Gripping this site on a fluoroacetyl-CoA-specific thioesterase-like domain-containing protein from Bacteroidota posed a mixed chemical problem. Greasy side chains lay among charged ones and exposed backbone, so an antibody Fv had to cover the nonpolar patches without stranding the polar groups beside them. Every structure and binding outcome described here was computed, not measured.

Target: MIVTAHNTAIAMGSGDLSVFATPAMIALMEKAAMELAAQYCEPGQTTVGTRVNVDHKRATAVGIEVEARAELVSQEGRKLTFRVVATDERGEIGSGEHDRFIVDREKFMSKL

Starting Fv: VH: QVQLKESGPGLVAPSQSLSITCTVSGFSLEDWQVNWIRQPPGKGLEWLGMIDWFGKTTYNSALKSRLSITKDNSKSQVFLKMNSLQTDDTARYYCARLENVPPKSSMFGYWGQGTLVTVSA VL: DIQMTQTTSSLSASLGDRVTISCRASHDIKNYLNWYQQKPDGTLKLLIYYASSLQSGVPSRFSGSGSGTDYSLTISNLEQEDVATYFCQQSYSKQFTFGGGTKLEIK

Backbone model:
Amino acid sequence: MIVTAHNTAIAMGSGDLSVFATPAMIALMEKAAMELAAQYCEPGQTTVGTRVNVDHKRATAVGIEVEARAELVSQEGRKLTFRVVATDERGEIGSGEHDRFIVDREKFMSKL
Amino acid sequence: QVQLKESGPGLVAPSQSLSITCTVSGFSLEDWQVNWIRQPPGKGLEWLGMIDWFGKTTYNSALKSRLSITKDNSKSQVFLKMNSLQTDDTARYYCARLENVPPKSSMFGYWGQGTLVTVSA
Amino acid sequence: DIQMTQTTSSLSASLGDRVTISCRASHDIKNYLNWYQQKPDGTLKLLIYYASSLQSGVPSRFSGSGSGTDYSLTISNLEQEDVATYFCQQSYSKQFTFGGGTKLEIK
Repeated sequence: MIVTAHNTAIAMGSGDLSVFATPAMIALMEKAAMELAAQYCEPGQTTVGTRVNVDHKRATAVGIEVEARAELVSQEGRKLTFRVVATDERGEIGSGEHDRFIVDREKFMSKL
Repeated sequence: QVQLKESGPGLVAPSQSLSITCTVSGFSLEDWQVNWIRQPPGKGLEWLGMIDWFGKTTYNSALKSRLSITKDNSKSQVFLKMNSLQTDDTARYYCARLENVPPKSSMFGYWGQGTLVTVSA
Repeated sequence: DIQMTQTTSSLSASLGDRVTISCRASHDIKNYLNWYQQKPDGTLKLLIYYASSLQSGVPSRFSGSGSGTDYSLTISNLEQEDVATYFCQQSYSKQFTFGGGTKLEIK
């Protein structure tokens, strides 16, 4: 994705600089993990995020491309643990861990 | 600590039904998959089936018509039922927890001690 | 279904020996091959998963090797506690299948 005026810290309310927001980086990381997690689901199942523990180590300017990748590093029953990494054109900008749980879609929504 | 323990009838007559209970502790049946495996005396191991964390079952295709696996999450119990027993159904019956290691490895990491079931007139 | 074959049904060896137990699959199982130890009292324990990965708590004298259809379990420096029956098992298919077992005895 390209960093825009809409996903900066100032635009999202997470800071006062016009740089790629930490919450936006986390959302991109979670998207990558969620897409990989789908391969471990049966029909009628999905995953929900339960934990994010990441560092945002380097700022990225508006107009620069960023991407995230996920690797599944362990599974403990329904709990999936991912390593997540975000990069821009100069390399890594953040990394860490993310947990997701496999859930039944209808059952999960019925308990809200 | 993860534990599984089978409890069964010991002796069953031919043509009757078998019911075995696997009682688990140290983990939730809402989060883990449990499998049934049997071993006839002096022979190898045969996988019977599995129940997942949502209650979905998969069975050994050769035995599917005679098998039913259910569970009670609140009691931490998994149940095996097998119909139309014959003498060659005599075996030690085990339950085991399925472990998963990325990307796609599956294995039986924790086993019960097994319970002997004898099918005899 | 994928057949798993252990052609050697029993082995006899001495303390300190190195033994190798073979397992063959009817189809390429892509290293989705596990090894289990069954003690004489019937208790079962996972030794090796994914052909060569050692399960936590298993002594390093156990090792696994192979690929495709041919796999092996090696036990170095055989000890009295290794008296057991050893089973291979494929997890490539959801229809899990086991080899017939190899009984190991100490002479």

HC and LC mark the antibody's heavy and light chains, each numbered sequentially. Each trial was compared with the parent sequence, the best design up to that point.

In the starting model, HC Glu30 and Asp31 held target Arg78, while HC Trp32, Trp53 and Phe54 covered the surface around it. The third HC loop, CDR-H3, reached target Tyr40 and the strand from Leu72 to Gln75. HC Lys56 and LC Lys94 formed salt bridges with target Glu42.

## Trial 1: HC 103

Swapping HC Pro103 to Ile was predicted to diminish binding sharply. The proline's backbone had hydrogen-bonded to target Tyr40, whereas the variant could not be placed reliably. Proline restricts the backbone, so it may have been shaping CDR-H3.

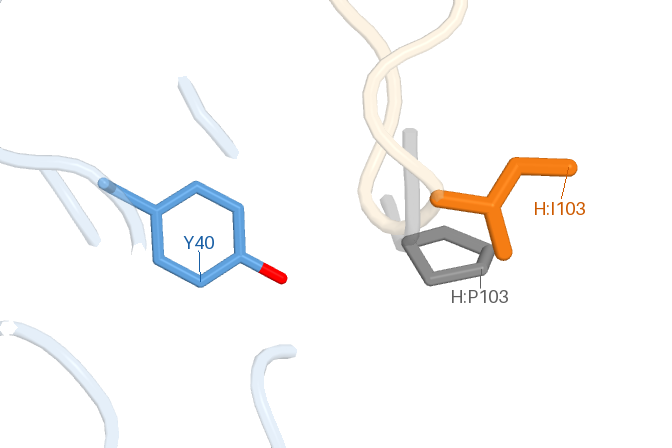
HC Pro103 to Ile beside target Tyr40, with the old side chain gray, the new one orange and the target blue. In every panel, a dashed line is a polar contact in that particular model; a bond that most other predictions lack is treated as absent in the text.

## Trial 2: HC 33

With HC Gln33 to Lys, predicted affinity was higher, and the swap was kept. Neither residue at this CDR-H1 position touched the target consistently, so contacts did not explain the gain.

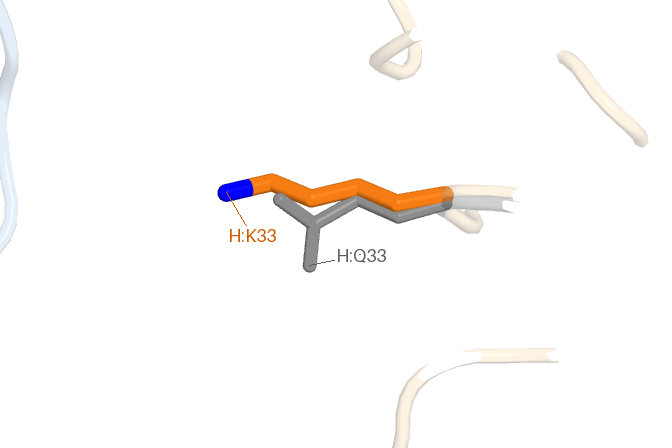
HC Gln33 to Lys, with no target residue near enough to draw.

## Trial 3: HC 53 and 105

HC Trp53 to Tyr with HC Ser105 to Val was predicted to bind better, and both entered the parent sequence. In CDR-H2, tyrosine still lay against target Gly77 and Arg78, giving up Ile102 but adding a hydrogen bond to the Gly77 backbone. HC 105 had no lasting contact either way, yet neighboring HC Lys104 now met target Gln39 and Tyr40 and hydrogen-bonded to the Gln39 backbone. Either swap could have been responsible.

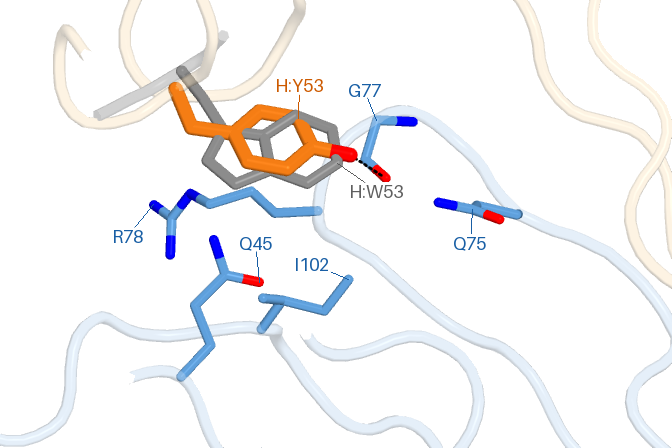
HC Trp53 to Tyr near target Gly77, Arg78 and Ile102.

## Trial 4: HC 53 and 100

Combining HC Tyr53 to Leu with HC Asn100 to Asp was expected to give a much weaker binder. The tyrosine had engaged target Gly77 and Arg78, and the asparagine target Gln75, but no trustworthy complex emerged for the variant. The missing ring or the added negative charge may have been the cause.

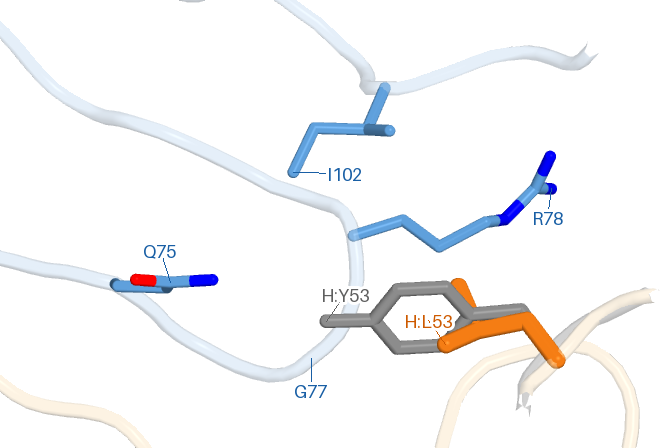
HC Tyr53 to Leu near target Gln75, Gly77 and Arg78.

## Trial 5: HC 52 and 54

After HC Asp52 to Leu and HC Phe54 to Lys, predicted affinity was far lower. The aspartate had only grazed target Gln45, while the phenylalanine had nestled among Gln45, Arg78, Ile102, Val103 and Asp104. The variant's position was uncertain, but lysine plausibly suited this partly greasy patch beside an arginine poorly.

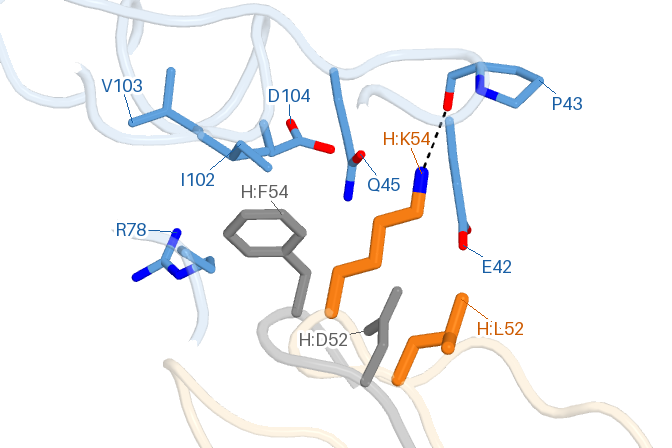
HC Asp52 to Leu and Phe54 to Lys near target Gln45, Arg78 and Ile102.

## Trial 6: HC 30 and 102

HC Glu30 to Tyr plus HC Pro102 to Ala was predicted to bind much worse. HC 30 kept its backbone hydrogen bond to target Arg78. The proline, however, had covered target Leu72, Val73 and Ser74, whereas alanine merely brushed Tyr40.

HC Tyr53 and Pro103 also lost their hydrogen bonds, although Pro103 now leaned on target Tyr40, and HC Asn100 left target Gln75. This pointed toward the alanine without isolating it.

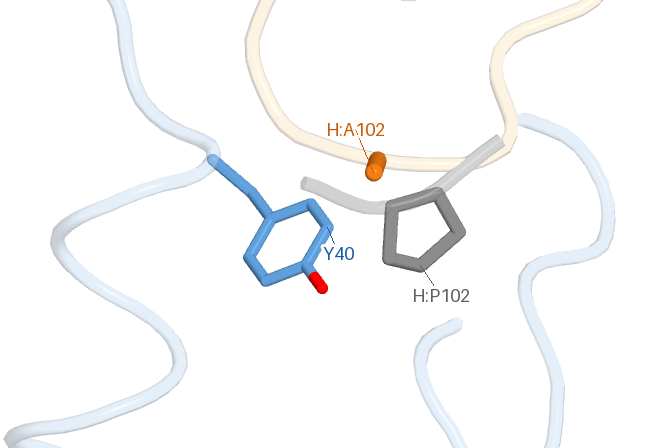
HC Pro102 to Ala near target Tyr40, with the old binder laid onto the new pose.

## Trial 7: HC 103

Changing HC Pro103 to Phe lowered predicted affinity. The backbone hydrogen bond to target Tyr40 gave way to a glancing touch. With both isoleucine and phenylalanine faring worse, proline's shape seemed more useful here than hydrophobic bulk.

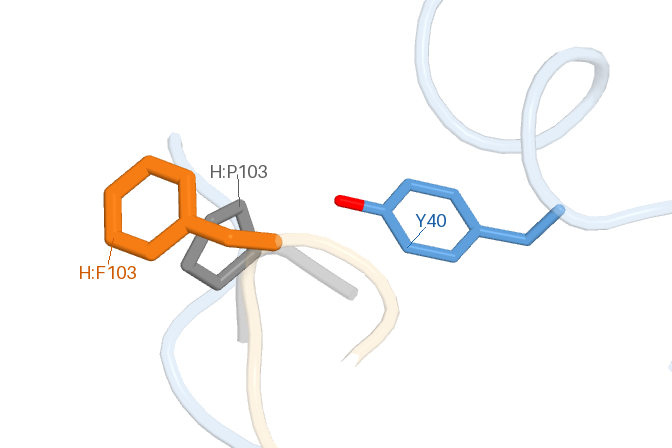
HC Pro103 to Phe beside target Tyr40.

## Trial 8: HC 100 and 101

HC Asn100 to Gln with HC Val101 to Gly was predicted to boost binding, and both were carried forward. Glutamine kept the contact with target Gln75, and glycine skimmed Tyr40 and Gln75, where valine had made no lasting contact.

Meanwhile, HC Pro103 and Lys104 lost their hydrogen bonds to the target, so contacts alone did not explain the gain. Glycine's flexibility may have let the loop settle with less strain.

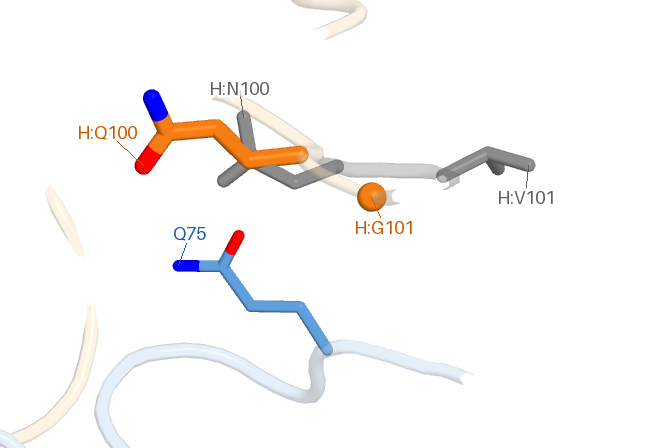
HC Asn100 to Gln and Val101 to Gly beside target Gln75.

## Trial 9: HC 53 and 100

Returning HC Tyr53 to Trp and HC Gln100 to Asn was expected to make a weaker binder. Tryptophan regained target Ile102 alongside Gly77 and Arg78, and asparagine still met Gln75. The contacts offered no clear reason for the decline.

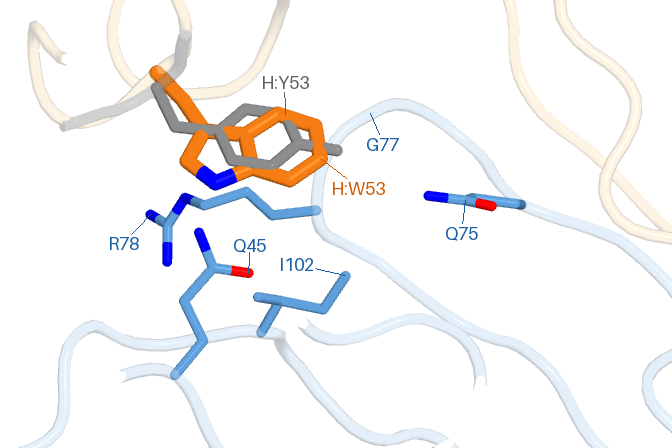
HC Tyr53 to Trp near target Gly77, Arg78 and Ile102.

## Trial 10: HC 53 and 104

With HC Tyr53 to Ile and HC Lys104 to Pro, predicted affinity fell steeply. The old residues had rested against target Gly77 and Arg78, and Gln39 and Tyr40, respectively, while the variant found no dependable fit. Losing the ring or constraining CDR-H3 could each have contributed.

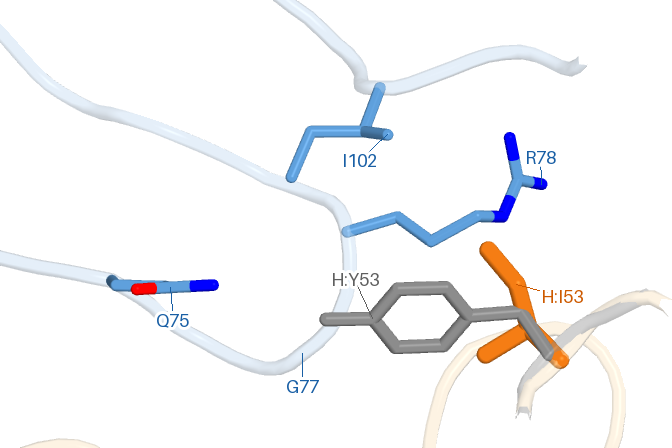
HC Tyr53 to Ile near target Gly77 and Arg78, with the variant laid onto the earlier pose.

## Trial 11: HC 100 and 101

HC Gln100 to Asn together with HC Gly101 to Met was predicted to bind worse. Asparagine stayed against target Gln75, but methionine lost glycine's light contacts. HC Lys104 recovered its hydrogen bond to the target Gln39 backbone, suggesting that this bond was not decisive.

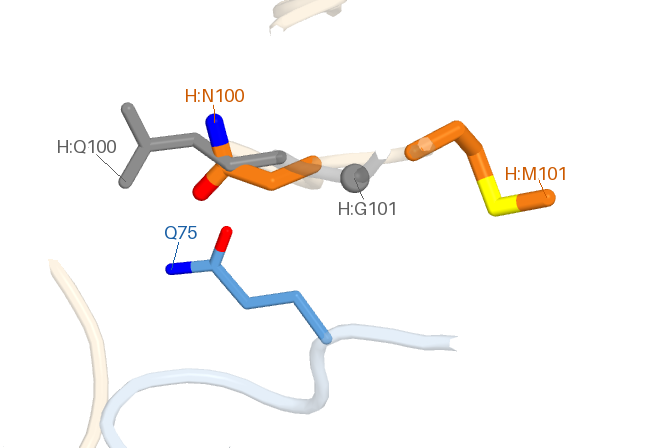
HC Gln100 to Asn and Gly101 to Met beside target Gln75.

## Trial 12: HC 53 and 104

Pairing HC Tyr53 to Leu with HC Lys104 to Arg was predicted to diminish binding greatly. Leucine kept target Arg78 but lost Gly77, and arginine kept target Tyr40 but lost Gln39. Both footprints shrank, and extra contact between HC Asp31 and target Arg78 apparently did not compensate.

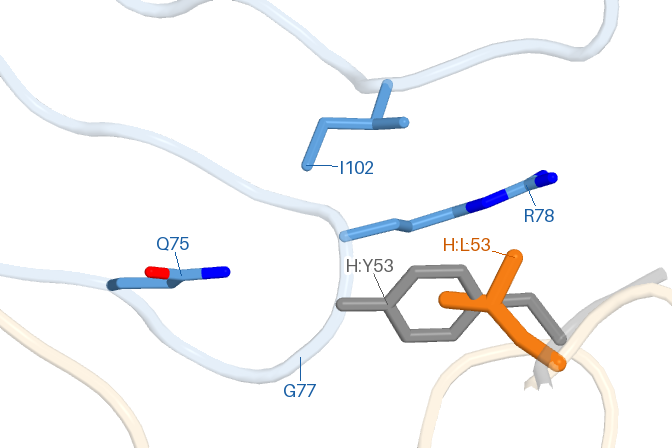
HC Tyr53 to Leu near target Gly77, Arg78 and Ile102.

## Trial 13: HC 104

For HC Lys104 to Ile alone, predicted affinity was lower. Isoleucine retained target Tyr40 but not Gln39, and HC Pro102 slipped off target Val73. Lysine's slender, flexible chain may have fitted this helix better than a branched one.

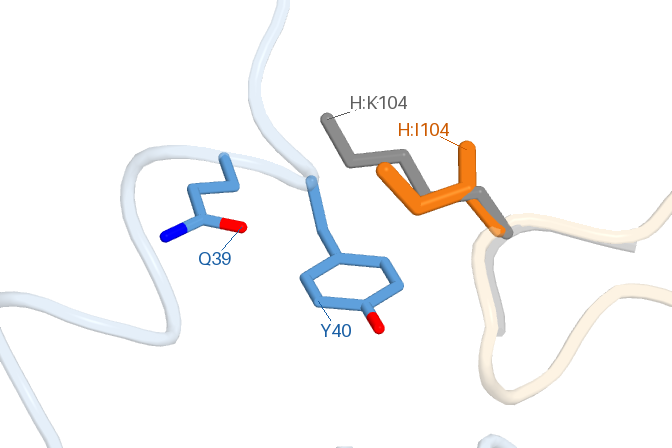
HC Lys104 to Ile beside target Gln39 and Tyr40.

## Trial 14: HC 32 and 104

The variant carrying HC Trp32 to Glu and HC Lys104 to Leu was expected to be a far weaker binder. Tryptophan had covered target Glu76 and Gly77, and lysine Gln39 and Tyr40. The new arrangement was unresolved, though repulsion between the new glutamate and target Glu76 was a plausible factor.

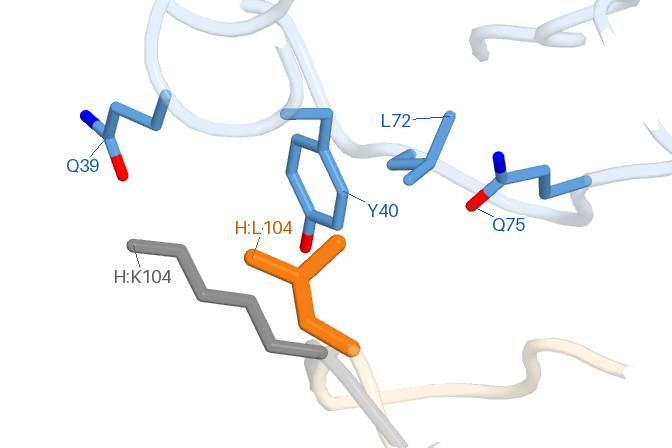
HC Lys104 to Leu near target Gln39 and Tyr40, with the variant laid onto the earlier pose.

## Trial 15: HC 53 and 102

HC Tyr53 to Arg with HC Pro102 to Tyr was predicted to bind far worse. No convincing complex replaced their contacts with the target's Gly77 loop and Leu72 strand. Arginine may have been repelled by target Arg78, and tyrosine may have been too bulky for proline's place.

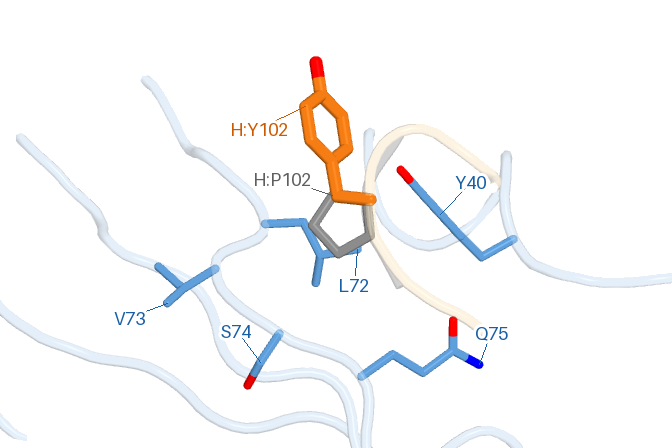
HC Pro102 to Tyr near target Leu72, Val73 and Ser74, with the variant laid onto the earlier pose.

## Trial 16: HC 53 and 54

Swapping HC Tyr53 to Arg and HC Phe54 to Tyr left predicted affinity much lower. Both old rings had touched target Arg78, and the variant could not be positioned with confidence. An added hydroxyl might have crowded the patch around target Ile102, but its effect could not be separated from the arginine's.

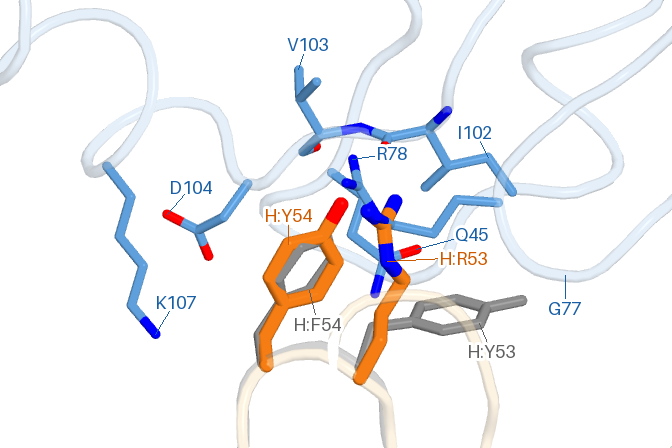
HC Tyr53 to Arg and Phe54 to Tyr near target Arg78 and Ile102, with the variant laid onto the earlier pose.

## Trial 17: HC 31 and 54

HC Asp31 to Gly plus HC Phe54 to Met was predicted to diminish binding severely. Aspartate had held target Arg78 through a salt bridge and a hydrogen bond between backbones. Glycine could not supply the charge, nor methionine the flat ring against target Ile102, which may explain why no reliable fit appeared.

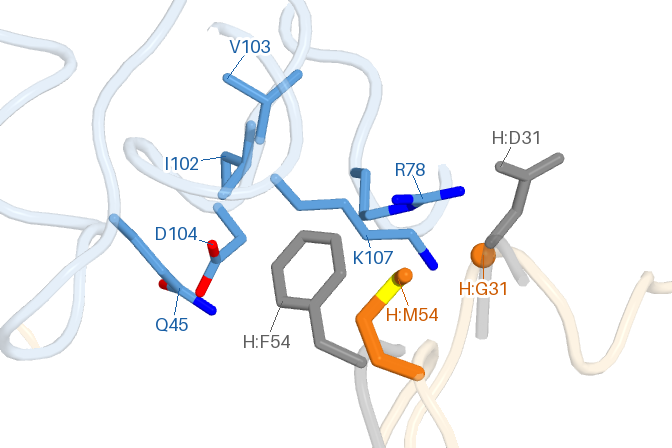
HC Asp31 to Gly and Phe54 to Met near target Arg78, Ile102 and Asp104.

## What the predictions favored

The best design came from trial 8 and carried HC Gln33 to Lys, Trp53 to Tyr, Asn100 to Gln, Val101 to Gly and Ser105 to Val. Its interface was modelled confidently, and its predicted affinity was far higher than at the start.

Final Fv: VH: QVQLKESGPGLVAPSQSLSITCTVSGFSLEDWKVNWIRQPPGKGLEWLGMIDYFGKTTYNSALKSRLSITKDNSKSQVFLKMNSLQTDDTARYYCARLEQGPPKVSMFGYWGQGTLVTVSA VL: DIQMTQTTSSLSASLGDRVTISCRASHDIKNYLNWYQQKPDGTLKLLIYYASSLQSGVPSRFSGSGSGTDYSLTISNLEQEDVATYFCQQSYSKQFTFGGGTKLEIK

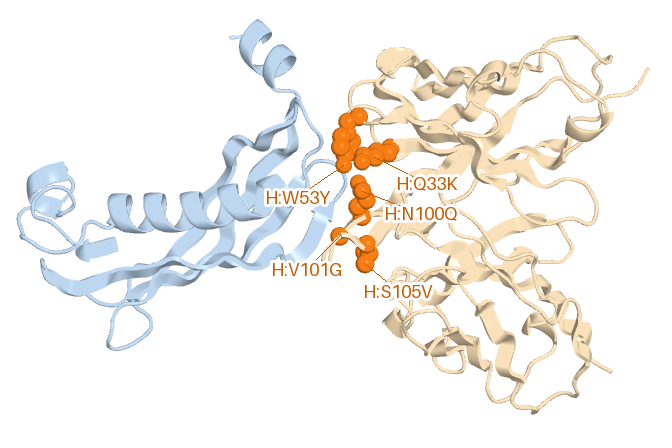
The final complex, with the target pale blue, the binder pale orange and the changed side chains as orange spheres.

Around target Arg78, the predictions favored backbone hydrogen bonds from HC 30 and 31, an acid at HC 31, and the rings of HC Trp32, Tyr53 and Phe54. In CDR-H3, they favored Gln100 with Gly101 near target Gln75, prolines at HC 102 and 103, and HC Lys104 against target Gln39 and Tyr40. HC Lys33 helped without steady contact, while LC Lys94, never varied, paired with target Glu42.

Most of this evidence came from paired swaps, with only HC 33, 103 and 104 tested alone. Within that limit, the predictions argued against replacing the aromatic rings with aliphatic or charged side chains, removing the acid beside target Arg78, or exchanging the prolines and lysine of CDR-H3.